Side-chain swaps in an antibody Fv against a Flavobacterium SMI1/KNR4 family protein

The most distinctive residue at this site is a lysine on a target loop, held by aspartates of the antibody's heavy chain while a tyrosine and a methionine lie against it. The target is an SMI1/KNR4 family protein from Flavobacterium, and the binder is an antibody Fv. All structures and binding outcomes here come from computer prediction, and none is measured.

Target sequence: MKYKFYKEVIEDLVTLGIMPEEKKYQIIFRFGDSGWTPQKAQEIIDGVEKNKTLAADKDPYVWGNEDITVFANKNGVLLIDKMAMRAKQDVEPLELSHQEFYAFMQDFKKFIEENH

Starting antibody: VH: QVQLQQSDAELVKPGASVKISCKASGYLFPYFMLHWVKQKPEQGLEWIGYIYPEDGDTKYNEKFKGKATLTADKSSSTAYMQLNSLTSEDSAVYFCKMGRALYWGQGTTLTVSS VL: DIVMTQSQKFMSTSLGNRVSVTCKASQNVYDNVAWFQQKPGQSPKTLIYSADTRHSGVPDRFTGSGSGTDFTLTINNVQSEDLAEYFCQQSYVGPITFGGGTKLEIK

Predicted starting complex, target first:
């Protein structure tokens, strides 16, 4: 997964986000948001990690903002494009392993720590 | 993990109707289109239509209007295809599919025989 | 309706060779093409989507290329397990349509 982080400041609004560099991972652009904190990123990491060890699939971890949903269970993580859903576009969720999601979110959390 | 589990093979007589199910798990069922595809031996694949389970919106291939009826039950995460007035031309394997390309059910074999 | 044409119904090759399966759309479909592998008695397995993007778990010897109307699935270093039928699909405009298939035989 190849990407770069970006920071955009318009007046007092700080937006932190991710610019994908591969077509497969375009959905990660939807993580761009003005409300990112290291705590918010860590809560997502913890929620996904907690669901790795659950014996049953009854309670997946679900997190979302206006544009993206993270859906996670013992089998992995799905990234779901809420904009595509609202537009009734026929797109599949992106599948990530727990390790892929963890590495990506740790990188993003570090960027948030340095830029929020 | 996205999974689509279809109902068992069916053996039916001409003129009957059949209802094939596709139970989905591992994603947000209401918010993704669920497609149906017909495959006859040596004749390739034909798209039947889709349903958007959230609001029940459907689109059909003109070839299957009046033959197929697509429904969905959000509470059970299950899509259904009913085929009416069956003939031997309806004997095929039927697949459900989520999204444009990636997720296929295992198929349901329908045999229409006198 | 958009017609997807696979001009070769059969292809024969040897282990280790490179083979290319072609698909032509009757209209511009941009990159909205997928490639499937199907073995007898099985459901289709997705190899490539969005013309050139490999699905998870698919060996890197499978590559997709093309845009617009002309699309190619390339199999490098052909293996015995690649004995199958290969289909293209467009999903740009409904109805979704499929190519007629190309059966790959391995000598």
């Amino acid at each position: 997964m190849k990407y770069k982080f970006y920071k955009e400041v318009i007046e007092d609004l700080v937006t932190l986000g991710i610019m994908p560099e591969e077509k497969k991972y375009q959905i990660i652009f939807r993580f761009g948001d003005s409300g990112w904190t290291p705590q918010k990123a860590q809560e997502i990491i913890d929620g996904v990690e907690k669901n790795k060890t659950l014996a049953a699939d009854k309670d997946p971890y679900v997190w979302g903002n206006e544009d993206i949903t993270v859906f996670a269970n013992k089998n992995g993580v799905l990234l779901i494009d809420k904009m595509a859903m609202r537009a009734k576009q026929d797109v599949e969720p992106l599948e990530l392993s727990h390790q892929e999601f963890y590495a990506f979110m740790q990188d993003f959390k570090k960027f948030i720590e340095e830029n929020h | 993990q996205v999974q689509l589990q279809q109902s068992d093979a069916e053996l039916v007589k001409p003129g009957a109707s059949v209802k094939i199910s596709c139970k989905a798990s591992g994603y947000l069922f209401p918010y993704f289109m669920l497609h149906w595809v017909k495959q006859k031996p040596e004749q390739g694949l034909e798209w039947i239509g889709y349903i958007y389970p959230e609001d029940g919106d459907t689109k059909y291939n003109e070839k299957f209007k009046g033959k197929a009826t697509l429904t969905a039950d959000k509470s059970s995460s299950t899509a259904y295809m009913q085929l009416n007035s069956l003939t031997s031309e309806d004997s095929a394997v039927y697949f459900c599919k989520m999204g444009r390309a990636l997720y296929w059910g295992q198929g349901t074999t329908l045999t229409v025989s006198s | 309706d958009i017609v997807m044409t696979q001009s070769q119904k059969f292809m024969s090759t040897s282990l280790g060779n490179r083979v290319s399966v072609t698909c032509k759309a009757s209209q511009n479909v941009y990159d909205n093409v997928a490639w499937f592998q199907q073995k007898p008695g099985q459901s289709p397995k997705t190899l490539i989507y969005s013309a050139d993007t490999r699905h998870s778990g698919v060996p890197d010897r499978f590559t997709g290329s093309g845009s617009g109307t002309d699309f190619t699935l390339t199999i490098n270093n052909v293996q015995s397990e690649d004995l199958a039928e290969y289909f293209c699909q467009q999903s740009y405009v409904g109805p979704i349509t499929f190519g007629g298939g190309t059966k790959l035989e391995i000598k």

Numbering runs sequentially along each chain, without an antibody scheme. The lysine is target K88. At the start, heavy-chain CDR-H1 covers a hydrophobic patch around target F71, I80 and M85, CDR-H3 follows the acidic stretch of target D90, E92 and E95, and the light chain meets target K23 and K24. Each step is compared with the parent sequence, meaning the best design so far.

Step 1 gives the binder heavy-chain G99R/R100Y, and it is predicted to underperform the parent sequence by a wide margin. In the parent's CDR-H3, G99 only grazes target D90 and E92, while R100 lies against D90, hydrogen bonds to its backbone, and uses its own backbone to bond to E92. The variant cannot be placed reliably, so there are no new contacts to read, and neither swap can be blamed alone.

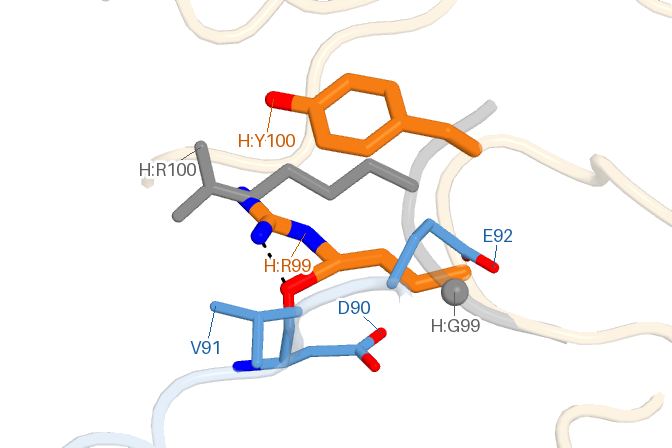
Heavy-chain G99R/R100Y near target D90, V91 and E92, with old side chains in gray, new ones in orange and target residues in blue. These views use one predicted model apiece and draw its polar contacts as dashes; a bond that most other predictions lack is treated as absent in the text.

In step 2, one would expect the heavy-chain Y103D variant to bind more weakly than the parent sequence. This CDR-H3 tyrosine rests against target E92 and E95 and hydrogen bonds to E95. Aspartate keeps no steady contact, and heavy-chain Y52 also loses its bond to the target M85 backbone. A short, negative side chain probably suits these glutamates poorly, and extra packing by heavy-chain R100 and L102 does not compensate.

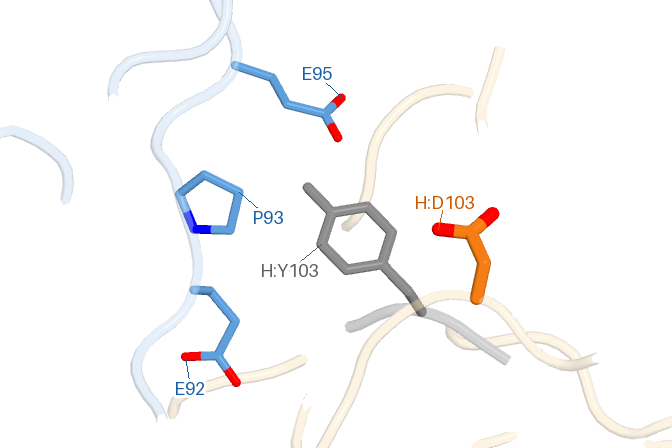
Heavy-chain Y103D beside target E92, P93 and E95.

Step 3 brings in heavy-chain D57Q, and the binder is predicted to bind about as before. In CDR-H2, a salt bridge to target K88 becomes a hydrogen bond. A neutral polar partner may be enough here because heavy-chain D55 still supplies a negative charge. With nothing gained, D57 stays.

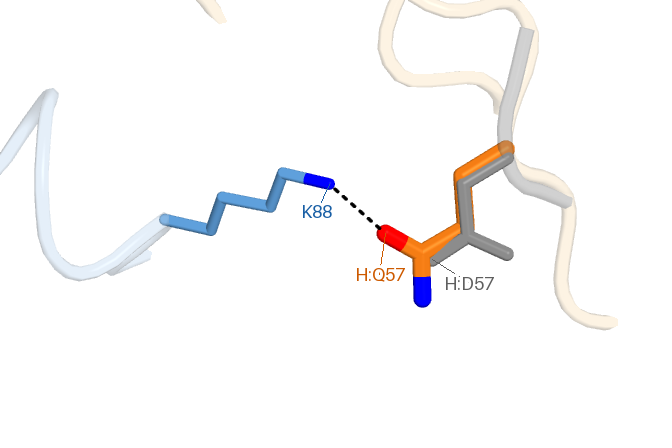
Heavy-chain D57Q with target K88.

Heavy-chain G99F, step 4, leaves the Fv about an equally good binder in the prediction. Where glycine hardly reaches the target, phenylalanine extends from CDR-H3 to target I80, M85 and P93. Heavy-chain Y27 and Y52 gain contacts too, but heavy-chain Y31 lets go of M85, and F32 of I80 and P93. The ring seems to take over surface its neighbours already cover, and the swap is not kept.

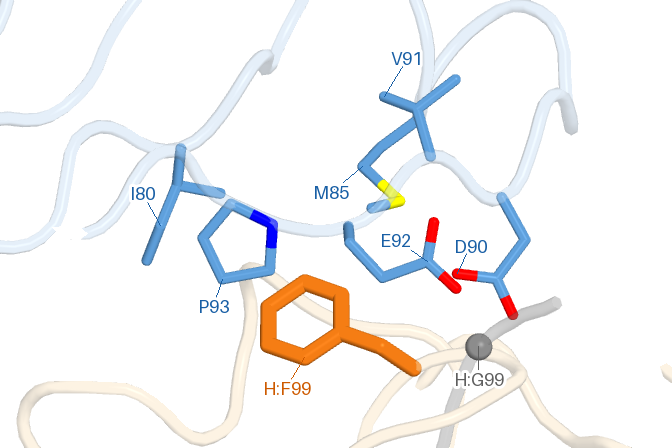
Heavy-chain G99F among target I80, M85, D90, V91, E92 and P93.

Introduced at step 5, heavy-chain G26F/R100N is a predicted setback for binding. The new CDR-H1 phenylalanine settles on target L78 and I80, where glycine only skims F71 and L78. Asparagine trades the arginine's contacts for a hydrogen bond to the target K88 backbone and one from its own backbone to D90. The antibody shifts, with heavy-chain M33 and H35 losing target D90, and heavy-chain F32 losing P93. That disruption plausibly outweighs the added packing, though the swaps cannot be separated.

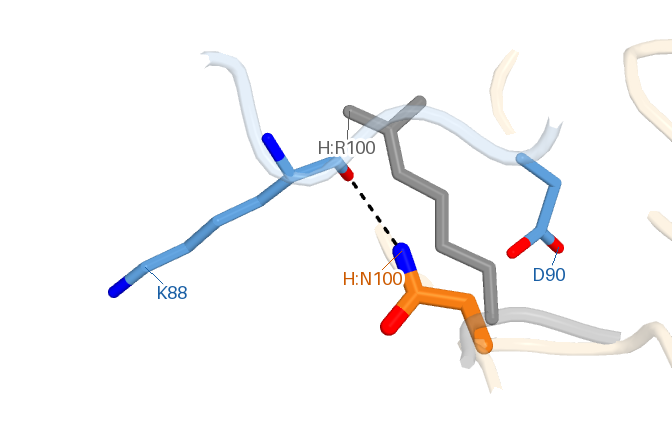
Heavy-chain R100N near target K88 and D90, with the old binder laid onto the new pose.

The takeaway for step 6, heavy-chain Y27L, is that predicted binding deteriorates. The CDR-H1 tyrosine only brushes target F71 and L78, whereas leucine contacts target P60. Heavy-chain L28 gains target L78, and heavy-chain L102 replaces M98 against target P93. These small exchanges do not clearly explain the loss.

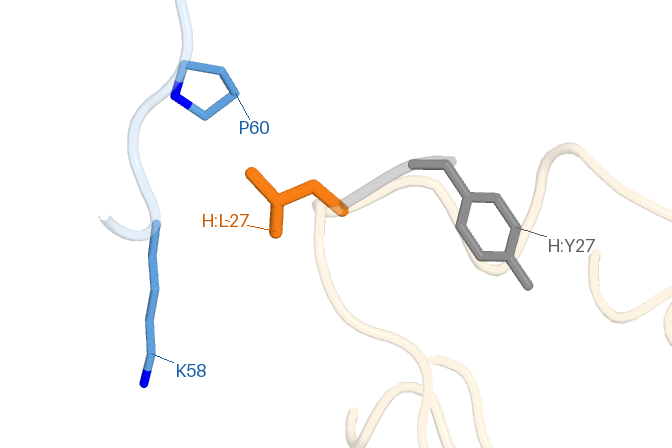
Heavy-chain Y27L near target K58 and P60, with the old binder laid onto the new pose.

In step 7 the binder carries heavy-chain Y103V and is predicted to underperform the parent sequence. Valine gives up the packing against target E92 and E95 and the hydrogen bond to E95, with nothing in return. Since an uncharged replacement also falls short, repulsion is unlikely to be the whole story for aspartate. The tyrosine's reach and polar tip probably matter in themselves.

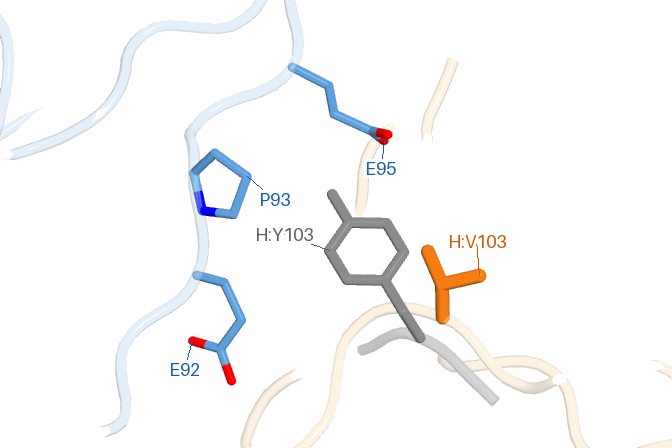
Heavy-chain Y103V beside target E92, P93 and E95.

For step 8, one would expect heavy-chain Y52E to bind far more weakly than the parent sequence. The CDR-H2 tyrosine lies along target K88 and hydrogen bonds to the target M85 backbone, while the variant has no dependable bound arrangement. Glutamate near a lysine sounds attractive, but it removes an aromatic surface and adds charge close to heavy-chain D55 and D57. Either effect could be responsible.

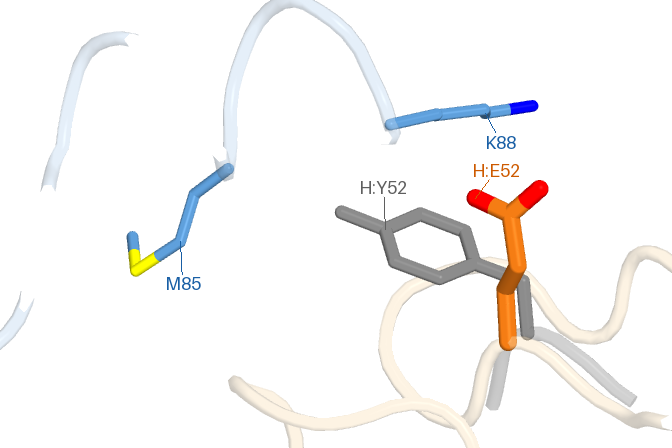
Heavy-chain Y52E near target M85 and K88, with the variant laid onto the earlier design's pose.

Step 9 makes heavy-chain Y27F/Y103H, and the modelled binder now binds less readily. Phenylalanine stays at the fringe of target F71 and L78, as tyrosine does. Histidine keeps a hydrogen bond to target E95 but loses the packing against E92 and E95, although heavy-chain R100 and L102 pick up contacts nearby. This suggests the hydrogen bond alone cannot replace Y103, with the caveat that Y27F may contribute.

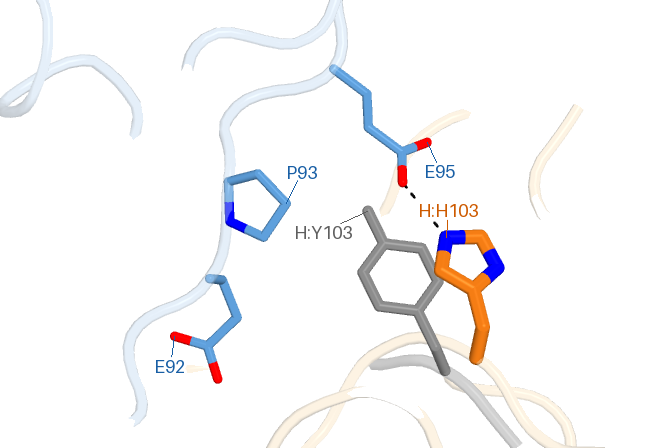
Heavy-chain Y103H beside target E92, P93 and E95.

Heavy-chain H35K/L102G, step 10, leaves the Fv a weaker predicted binder. In CDR-H1, lysine turns the histidine's hydrogen bond to target D90 into a salt bridge. In CDR-H3, glycine loses the leucine's packing and backbone hydrogen bond to target E92. Heavy-chain M98 gains E92, while M33 loses target K88. A bare, more flexible loop position may cost more than the salt bridge returns, but the lysine could also be at fault.

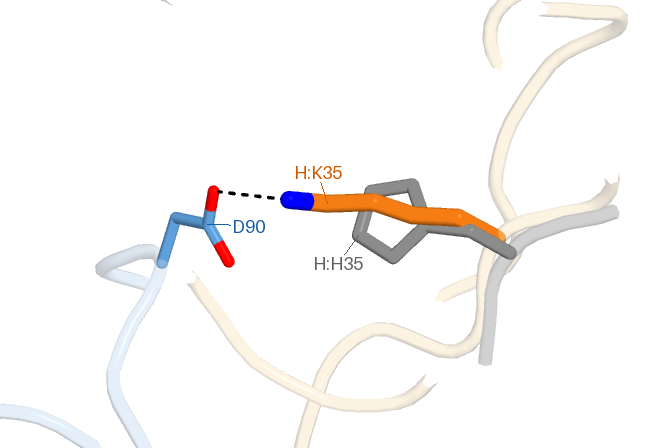
Heavy-chain H35K with target D90.

Introduced at step 11, heavy-chain L102F is a predicted improvement for binding. Leucine contacts only target E92, whereas phenylalanine spreads across E92, P93 and E95, although the backbone hydrogen bond goes. The likely benefit is a broad ring lying on proline and on the carbon stems of the glutamates, since even an acidic stretch offers nonpolar surface. L102F joins the parent sequence.

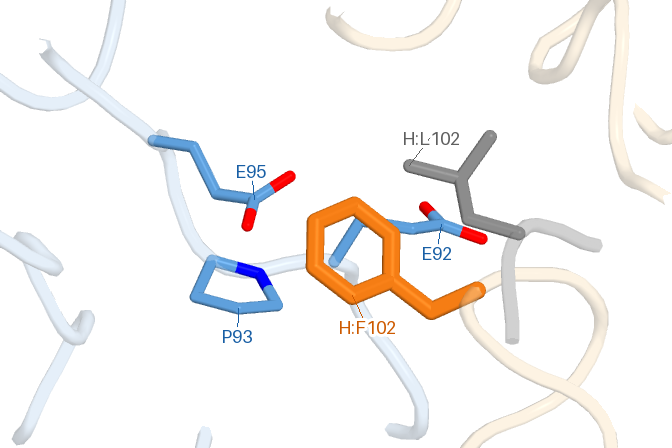
Heavy-chain L102F beside target E92, P93 and E95.

Here's the takeaway for step 12, heavy-chain H35Y/Y103N: predicted binding deteriorates sharply. Tyrosine at 35 preserves a hydrogen bond to target D90 and adds packing, but asparagine at 103 loses all steady contact with target E95. That fits the other Y103 replacements. The contacts do not explain why this drop is larger, and the bulkier residue at 35 may share the blame.

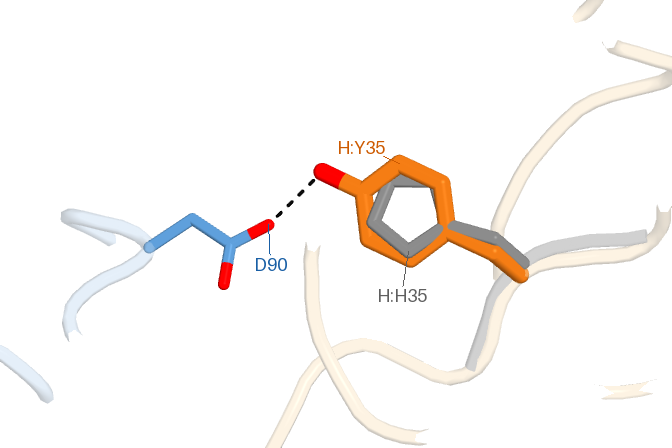
Heavy-chain H35Y with target D90.

Step 13 makes light-chain T53I, and the binder is now predicted to bind more readily. This CDR-L2 threonine touches target K24, while isoleucine lies against both K23 and K24. Lysine has a long hydrocarbon stem beneath its charge, and a larger nonpolar side chain probably covers those stems better. T53I is carried forward alongside heavy-chain L102F.

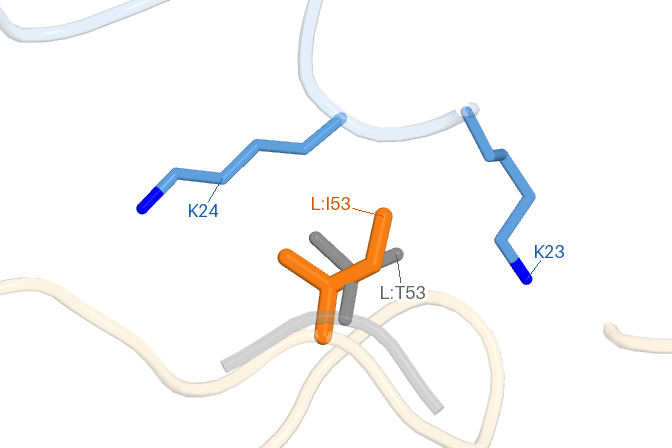
Light-chain T53I beside target K23 and K24.

With light-chain H55Q in step 14, the binder roughly matches the parent sequence in predicted binding. Histidine and glutamine both scarcely reach target E95 from this CDR-L2 position, so there seems little to gain or lose. A new contact between heavy-chain Q1 and target N75 brings no evident benefit, and H55 stays.

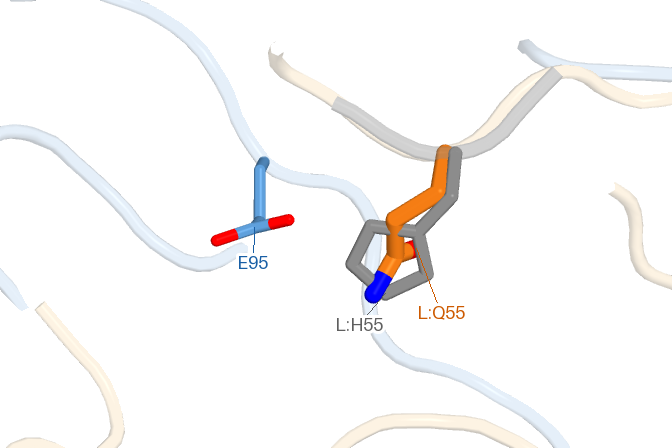
Light-chain H55Q with target E95.

In step 15, one would expect the light-chain D52F variant to bind much more weakly than the parent sequence. Phenylalanine still touches target K23, but the CDR-L2 aspartate's salt bridge is gone. So are the backbone hydrogen bond from light-chain S50 to K23 and the packing of heavy-chain R100 against target E92. Nonpolar contact with this lysine apparently cannot substitute for pairing its charge.

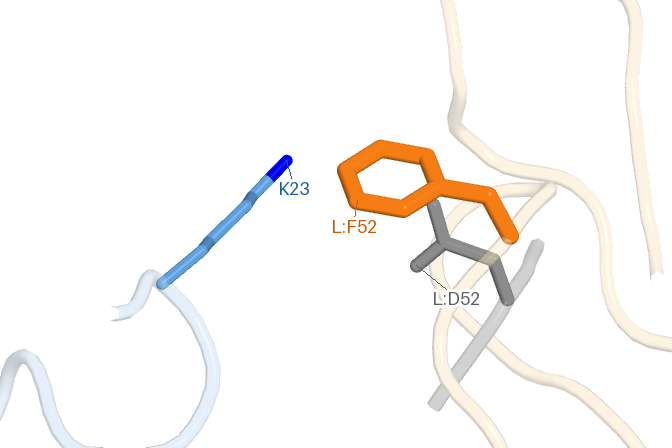
Light-chain D52F with target K23.

Heavy-chain L34I/Y52F, step 16, leaves the Fv a stronger predicted binder. Position 34 in CDR-H1 has no steady target contact before or after. Phenylalanine at 52 gives up the hydrogen bond to the target M85 backbone and instead rests against M85 as well as K88, while heavy-chain Y31 gains target T69 and I80. Read alongside Y52E, this suggests the ring matters more than the hydroxyl. L34I might help indirectly by adjusting the loop, so the credit belongs to the pair, and both are kept.

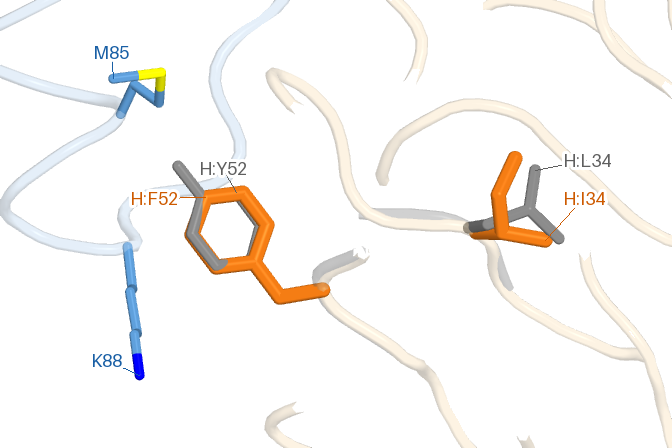
Heavy-chain L34I/Y52F with target M85 and K88.

The best design overall carries heavy-chain L34I/Y52F/L102F and light-chain T53I. It is predicted to bind far better than the starting antibody, and its interface is modelled with confidence.

Final antibody: VH: QVQLQQSDAELVKPGASVKISCKASGYLFPYFMIHWVKQKPEQGLEWIGYIFPEDGDTKYNEKFKGKATLTADKSSSTAYMQLNSLTSEDSAVYFCKMGRAFYWGQGTTLTVSS VL: DIVMTQSQKFMSTSLGNRVSVTCKASQNVYDNVAWFQQKPGQSPKTLIYSADIRHSGVPDRFTGSGSGTDFTLTINNVQSEDLAEYFCQQSYVGPITFGGGTKLEIK

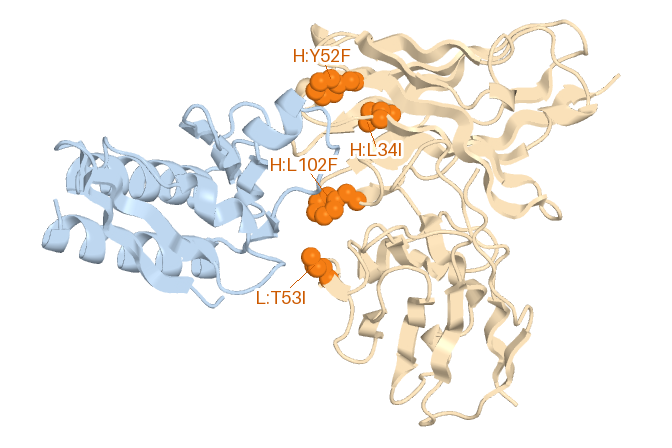
The whole final complex, with the target in pale blue, the binder in pale orange and side chains that differ from the start as orange spheres.

Along the target's stretch from D90 to E95, the predictions favor aromatic side chains in CDR-H3: phenylalanine at heavy-chain 102 to cover E92, P93 and E95, and tyrosine at 103 to both touch and hydrogen bond to E95. Heavy-chain H35 and R100 hold target D90, and R100 also forms a salt bridge with E92 in the final design. Both look worth keeping, though neither is swapped alone. The hydrophobic patch is served by heavy-chain L28, Y31 and F32, and another ring at 99 adds no net benefit.

Around the target's lysines, the predictions favor acidic partners for the tips and nonpolar cover for the stems. For target K88 that means heavy-chain D55 and D57, with glutamine tolerated at 57, plus M33 and a ring at 52. For target K23 it means light-chain D31 and D52, with I53 covering K24 as well. They disfavor shortening heavy-chain Y103, putting leucine at heavy-chain 27, replacing the ring at heavy-chain 52 with an acid, and replacing the acid at light-chain 52 with a ring.